User: The target is an HTH hxlR-type domain-containing protein from Pseudomonadota.

Target sequence: MRSNDFSNMACPVADILSVLGDKWTGLLLRDLMLGKNRYNDLQKSSNITNSTLSDRLKNLEQNGLVRKQRYQTRPDRYEYCLTEQGTDMAWLIMAMAKIGTKWNLSGWKNVPLRFVNKETGMPVRLGLLDEDTGEEINLENVIPVTQMLKEMPEDSDAHA

Starting minibinder: MRRKLRVTIIVYDGSGTETEEDTFDYDPNDDTDREHVTMYIDDVTDDAKEEDPDAKITVEKEYV

Folding the sequences together gives this model.
Amino acid sequence: MRSNDFSNMACPVADILSVLGDKWTGLLLRDLMLGKNRYNDLQKSSNITNSTLSDRLKNLEQNGLVRKQRYQTRPDRYEYCLTEQGTDMAWLIMAMAKIGTKWNLSGWKNVPLRFVNKETGMPVRLGLLDEDTGEEINLENVIPVTQMLKEMPEDSDAHA
Amino acid sequence: MRRKLRVTIIVYDGSGTETEEDTFDYDPNDDTDREHVTMYIDDVTDDAKEEDPDAKITVEKEYV
């Protein structure tokens, strides 16, 4: 595990941030999860320019998060859909929605985005489970660790 | 080399004439750039014909 300058450390969070790039990619992933798959539906959802939409879709496809899919024959029509890897981003979008709903930064009266079990229609929520006990725990009891197996001197910049 | 391509779609139907227009960063040798323009045109065409099956579509393309 790395114990050097955190700003130079390769990490899974940095990897995901590199794939996202900006707000447009996050909004596209949200829209694809909502079932907006046609090129023009994605454009209209956020009023993204076609130049930006094209570039972000290229990037998502190059990173393996989306693929083109035929959704109609006679004539053939194509749309974008999430790959299996792209569907993993649902965890991130749900976490963003949880935080945004909790903080209500825009002052909505009703929550505009909800997640439900598609089989029962009942709300779902993100929770944290202890891997040993299976019990739900509070976020305040979670700490990040990088080198807990052996005690090592840490550089003062490691906290940055 | 990518240039700006203006795509204008003119829809003629029973209620009159509608125009949709947008601009792409476009290289005609890039397959994805061509596919995105095609998706745009196809989506507009399909929506217009869903509203009026007799709609007529004209597409104009211009480097700007």

All structures and outcomes here are computed predictions, unconfirmed by experiment.

The first round is Y40M, on the binder's first helix, where Y40 rests against the target's Y39 and N40. What happens?

Reply: It is predicted to be harmless, with no benefit, so the working design is unchanged. Methionine keeps the contact with target Y39 but loses N40, suggesting that an aromatic ring is optional here.

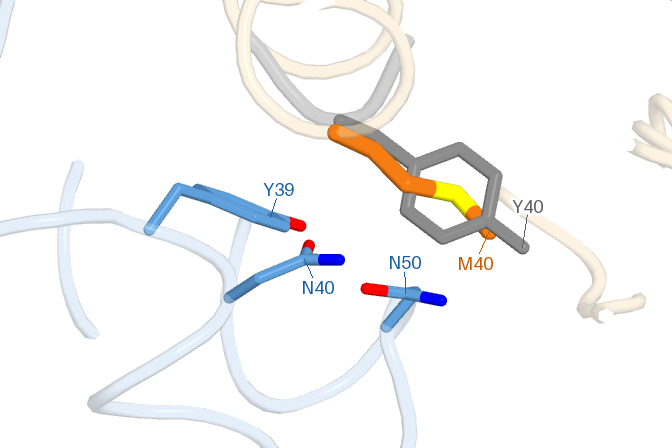
Y40M near target Y39, N40 and N50, with the old side chain gray, the new one orange and target residues blue. Each close-up shows one of several predicted models, with close polar atoms joined by dashes; the text goes by what most predictions agree on, which may be fewer bonds.

User: What about D22T? On the binder's second strand, D22 touches target N50 and hydrogen bonds to it.

Reply: That is a predicted gain, and T22 enters the working design. Threonine makes the same contacts, so they don't explain the result. Its branched side chain may simply suit a strand better than aspartate does.

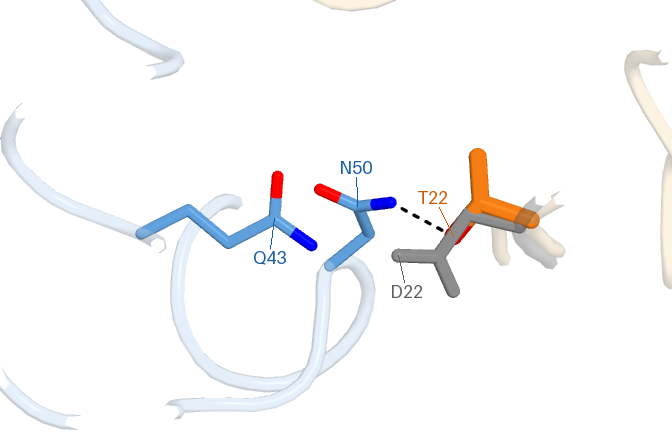
D22T beside target Q43 and N50.

User: Binder D46, on the first helix, lies against target R77 and forms a salt bridge with it. How does D46K fare?

Reply: The predicted loss is large, and D46 stays. Lysine still touches R77 and finds a hydrogen bond to target Q72, but the salt bridge is gone. Placing a positive charge beside the arginine is probably costly.

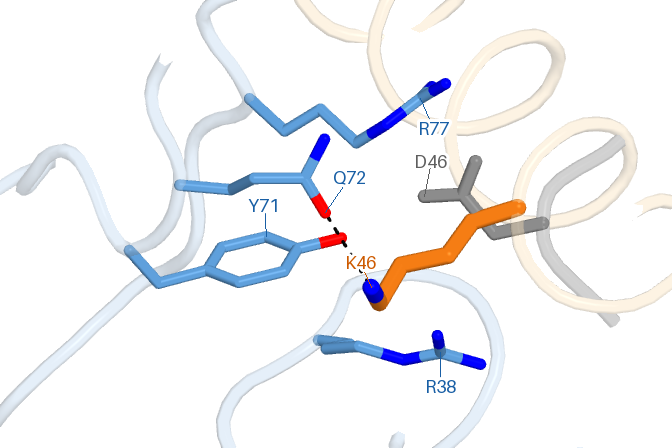
D46K with target R38, Y71, Q72 and R77.

User: And D43Q? Binder D43 nestles against target R38 and N40, pairs with R38's charge, and hydrogen bonds to the backbone of Y39 and N40.

Reply: It is predicted to impair binding severely and is dropped. The variant has no reliable placement on the target. Glutamine is longer and neutral, so it likely cannot satisfy both the arginine and the backbone as a compact carboxylate does.

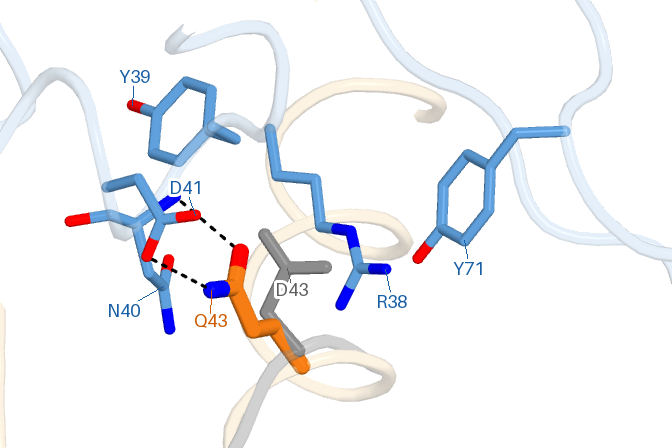
D43Q among target R38, Y39, N40, D41 and Y71.

User: Its neighbor in the binder, D42, touches target R77 and makes a salt bridge to it. What does D42P do?

Reply: It brings a large predicted loss, so aspartate remains. How this variant would dock is uncertain. Proline removes the charge, but it also lacks the backbone NH that a helix relies on, and may distort this one.

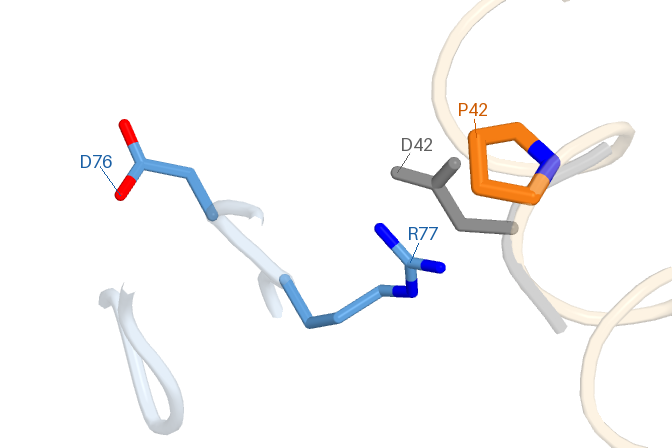
D42P near target D76 and R77.

User: On the second strand, binder F24 sits against target Y39 and N50. What comes of F24W?

Reply: This mutation is predicted to be helpful, and W24 joins T22 in the working design. Tryptophan touches the same two residues, perhaps covering them better with its broader ring. Elsewhere, binder M39 gains contact with target E79, while binder M39 and E35 stop packing against target K68.

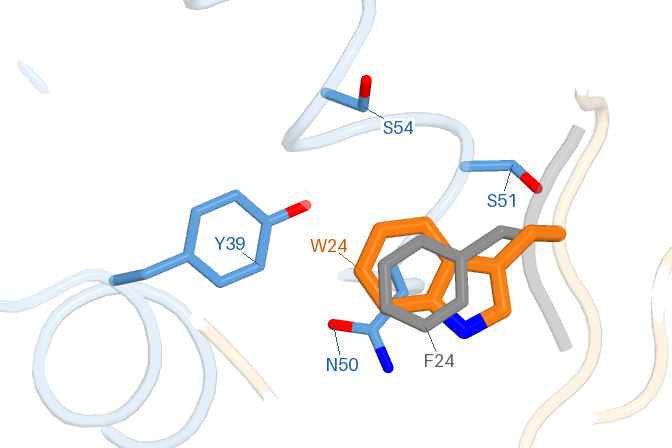
F24W with target Y39, N50, S51 and S54.

User: Binder T32, on the first helix, leans on target K58. Does T32I matter?

Reply: The prediction is essentially unchanged, and threonine stays. Isoleucine also lies against K58, so the contact seems not to need a hydroxyl.

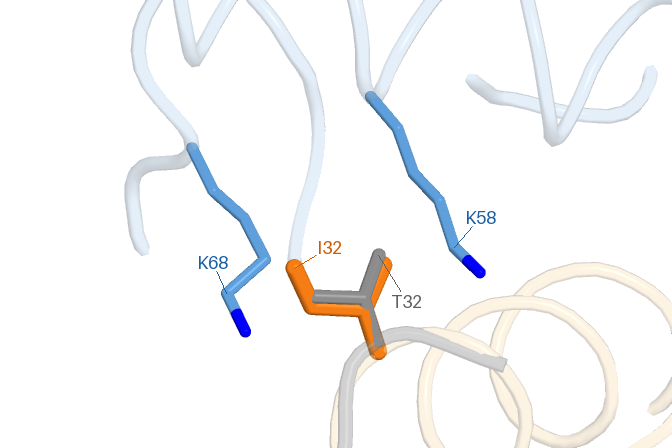
T32I near target K58 and K68.

User: Back at binder Y40, which contacts target Y39 and N40, what about Y40F?

Reply: It is predicted to be harmless, and is not adopted. Phenylalanine preserves both contacts, although binder T22 loses its hydrogen bond to target N50. Together with the methionine result, this suggests that hydrophobic bulk is enough here.

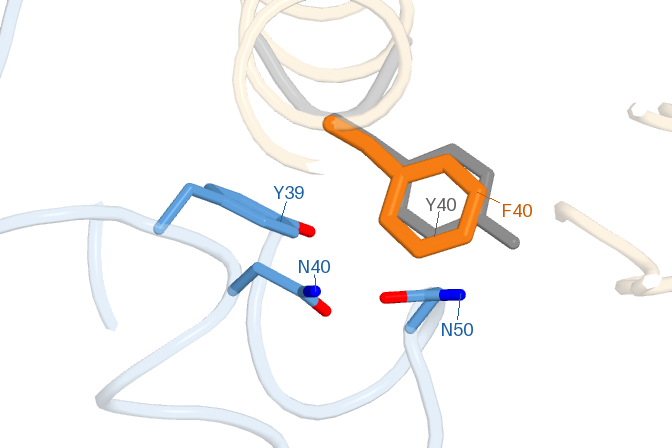
Y40F beside target Y39, N40 and N50.

User: Binder H36, on the first helix, fits against target Y39, S54 and Y80 and hydrogen bonds to the last two. How does H36K do?

Reply: It is predicted to be very harmful, so H36 is retained. No trustworthy binding arrangement emerges. Histidine offers a flat ring with two hydrogen-bonding nitrogens, a combination that a flexible, charged lysine probably cannot replace.

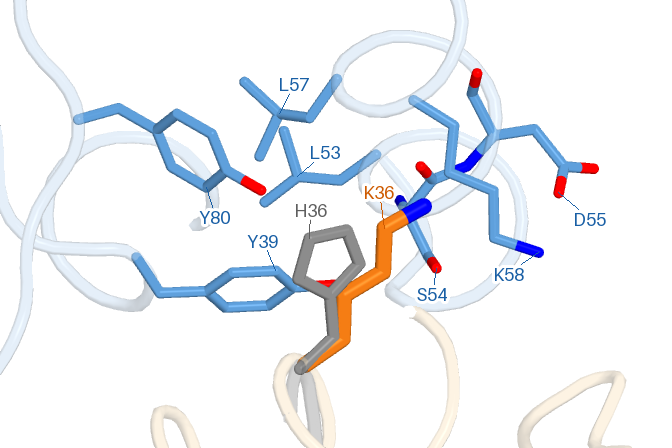
H36K overlaid on the working design's pose, with target Y39, S54, L57, K58 and Y80.

User: Further along that helix, binder D47 forms a salt bridge with target R38. What happens with D47E?

Reply: There is a predicted loss, and the working design keeps D47. Glutamate pairs with target K44 instead and comes near the like charge of target D41. Binder D43 also loses its packing and salt bridge with R38. The extra length appears to upset the arrangement around that arginine.

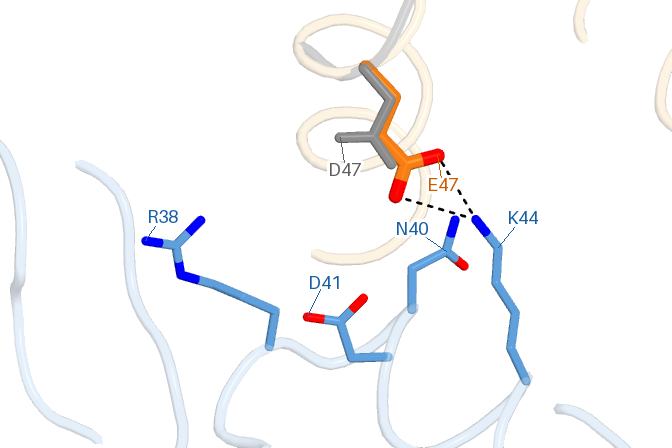
D47E among target R38, N40, D41 and K44.

User: On the second strand, binder T23 hydrogen bonds through its backbone to target S51. And T23V?

Reply: The predicted effect is neutral, leaving T23 in place. Valine keeps the bond, as is reasonable for a similarly shaped residue when the contact uses only the backbone.

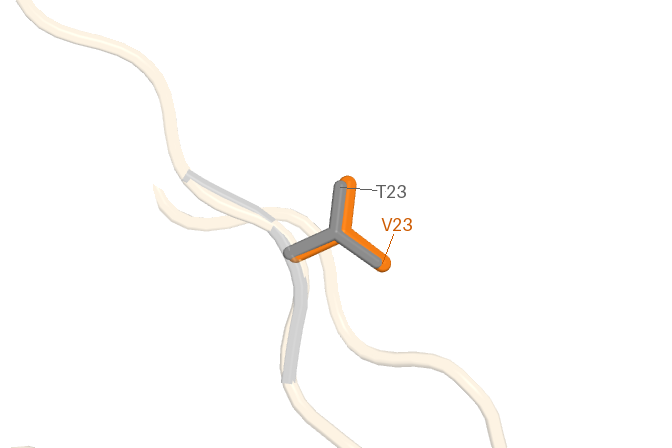
T23V, with no target residue near enough to draw.

User: What if binder D47, the partner of target R38, is changed by D47M?

Reply: The result is a large predicted loss, and the mutation is discarded. Methionine only grazes target N40 and K44. Binder D43 again loses R38, and binder Y40 loses target N40. Aspartate at 47 may hold the arginine where D43 can reach it.

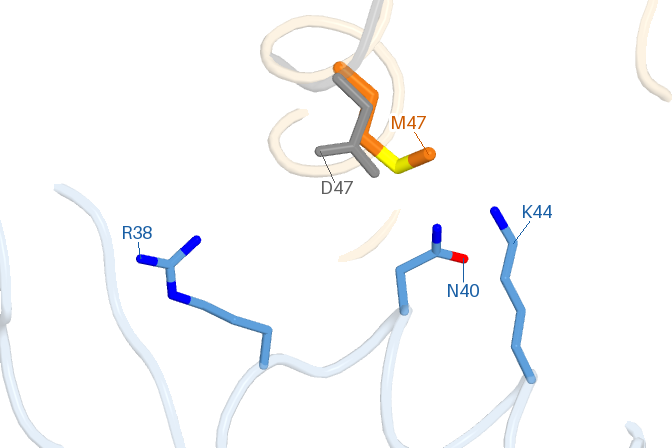
D47M near target R38, N40 and K44.

User: Binder R2, in a loop, makes a salt bridge with target D55 but is also near the positive target K58. What does R2L do?

Reply: It is predicted to leave binding about the same, so R2 stays. Leucine makes no consistent contact with the target. The lost attraction and repulsion may cancel, or both may be minor.

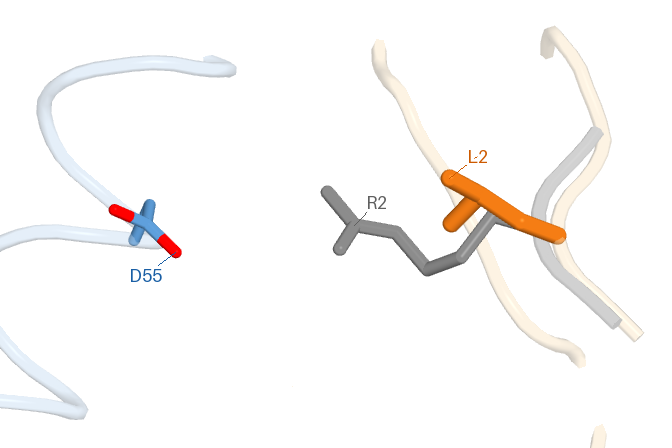
R2L with target D55.

User: Returning to binder D42, which touches target R77 and pairs with its charge, how does D42N fare?

Reply: It is predicted to be harmless, though it is not carried forward. Asparagine still rests on R77 without a salt bridge. That charge therefore looks dispensable, and proline's effect more likely came from disturbing the helix.

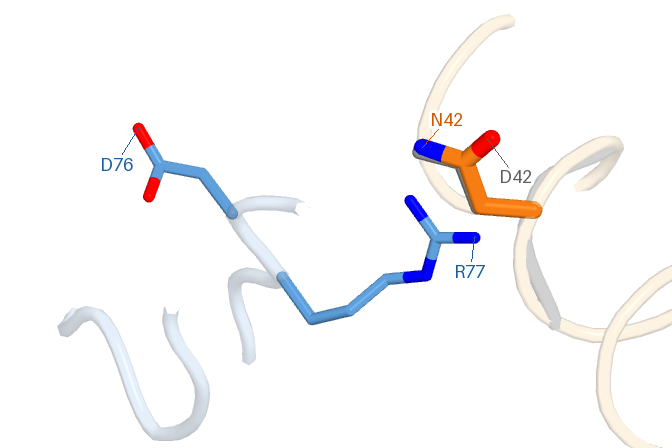
D42N beside target D76 and R77.

User: What about D47R, replacing the binder aspartate that bridges to target R38?

Reply: Binding is predicted to be sharply impaired, and D47 remains. The new arginine sits near the like charge of target K44, while binder D43 loses R38 and binder Y40 loses target N40. Repulsion may contribute, but the shared problem at this position seems to be the disrupted R38 contacts.

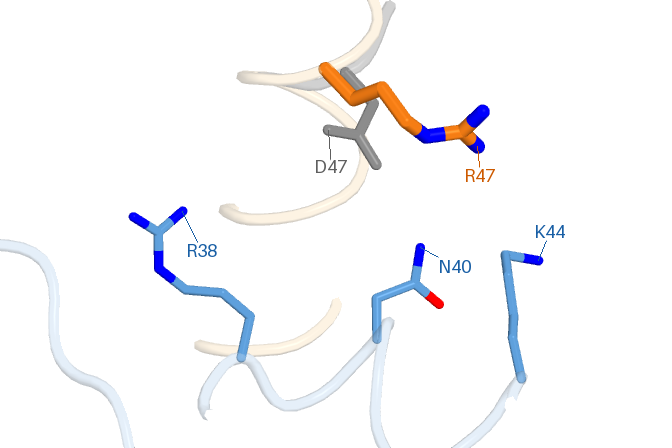
D47R near target R38, N40 and K44.

User: And D47K, at that same partner of target R38?

Reply: This too is a large predicted loss and is set aside. Lysine forms a salt bridge with target D41 but lies near target K44, and binder M39 trades target E79 for K68. All four replacements cost binder D43 its hold on R38, and the new salt bridge apparently cannot compensate.

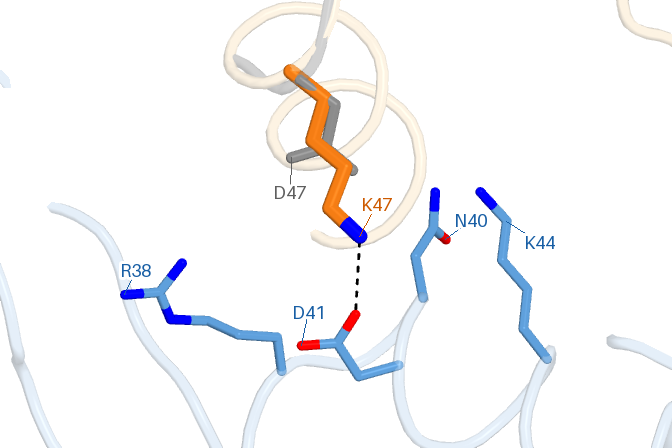
D47K among target R38, N40, D41 and K44.

User: Binder S15 is in a loop and has no consistent contact with the target. What does S15D do?

Reply: It is predicted to improve binding, and D15 enters the working design. Aspartate makes no lasting contact either, but binder E20 gains a salt bridge with target K44, and binder Y40 now touches target N50. Binder R2 moves away from target D55 and K58, and binder T22 loses its hydrogen bond to N50. The effect seems indirect, perhaps through loop shape or overall charge; the contacts don't settle the cause.

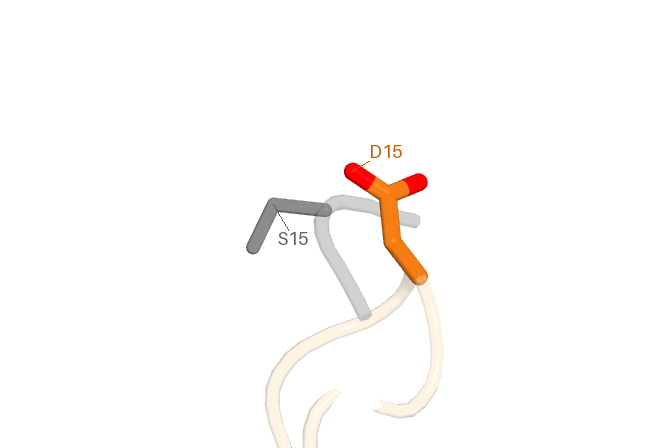
S15D, with no target residue within drawing range.

User: Which design comes out best overall?

Reply: The one carrying S15D+D22T+F24W. It shows a large predicted gain over the start, and its interface is modelled with confidence.

Its sequence is: MRRKLRVTIIVYDGDGTETEETTWDYDPNDDTDREHVTMYIDDVTDDAKEEDPDAKITVEKEYV

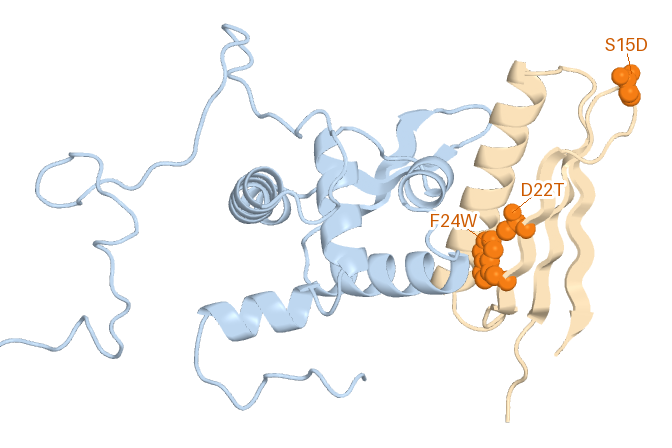
The whole final complex, with the target pale blue, the binder pale orange and the side chains that differ from the start as orange spheres.

User: What does this target want from a binder?

Reply: The predictions favor a helix presenting a ring-rich patch flanked by acids. Binder H36 supplies a hydrogen-bonding ring for target S54 and Y80. Binder D43 and D47 supply short carboxylates for target R38, with D43 also reaching the backbone of target Y39 and N40. Binder D46 pairs with target R77, whereas neighboring position 42 accepts a neutral amide.

Binder position 40 accepts tyrosine, phenylalanine or methionine against target Y39. On the strand, the predictions prefer tryptophan at 24, beside target N50, and threonine at 22, while the loop favors aspartate at 15. Binder positions 2, 23 and 32 tolerate the hydrophobic replacements tried.

Other modelled contacts are untested by mutation: binder M39 lies against target Y39, Y78, E79 and Y80, and binder acids meet target lysines, with E20 at K44, D30 and D33 at K58, and E35 at K68.

The changes predicted to be harmful, and so worth avoiding, are lysine at binder 36 or 46, proline at 42, glutamine at 43, and longer side chains at 47, even one that keeps the negative charge.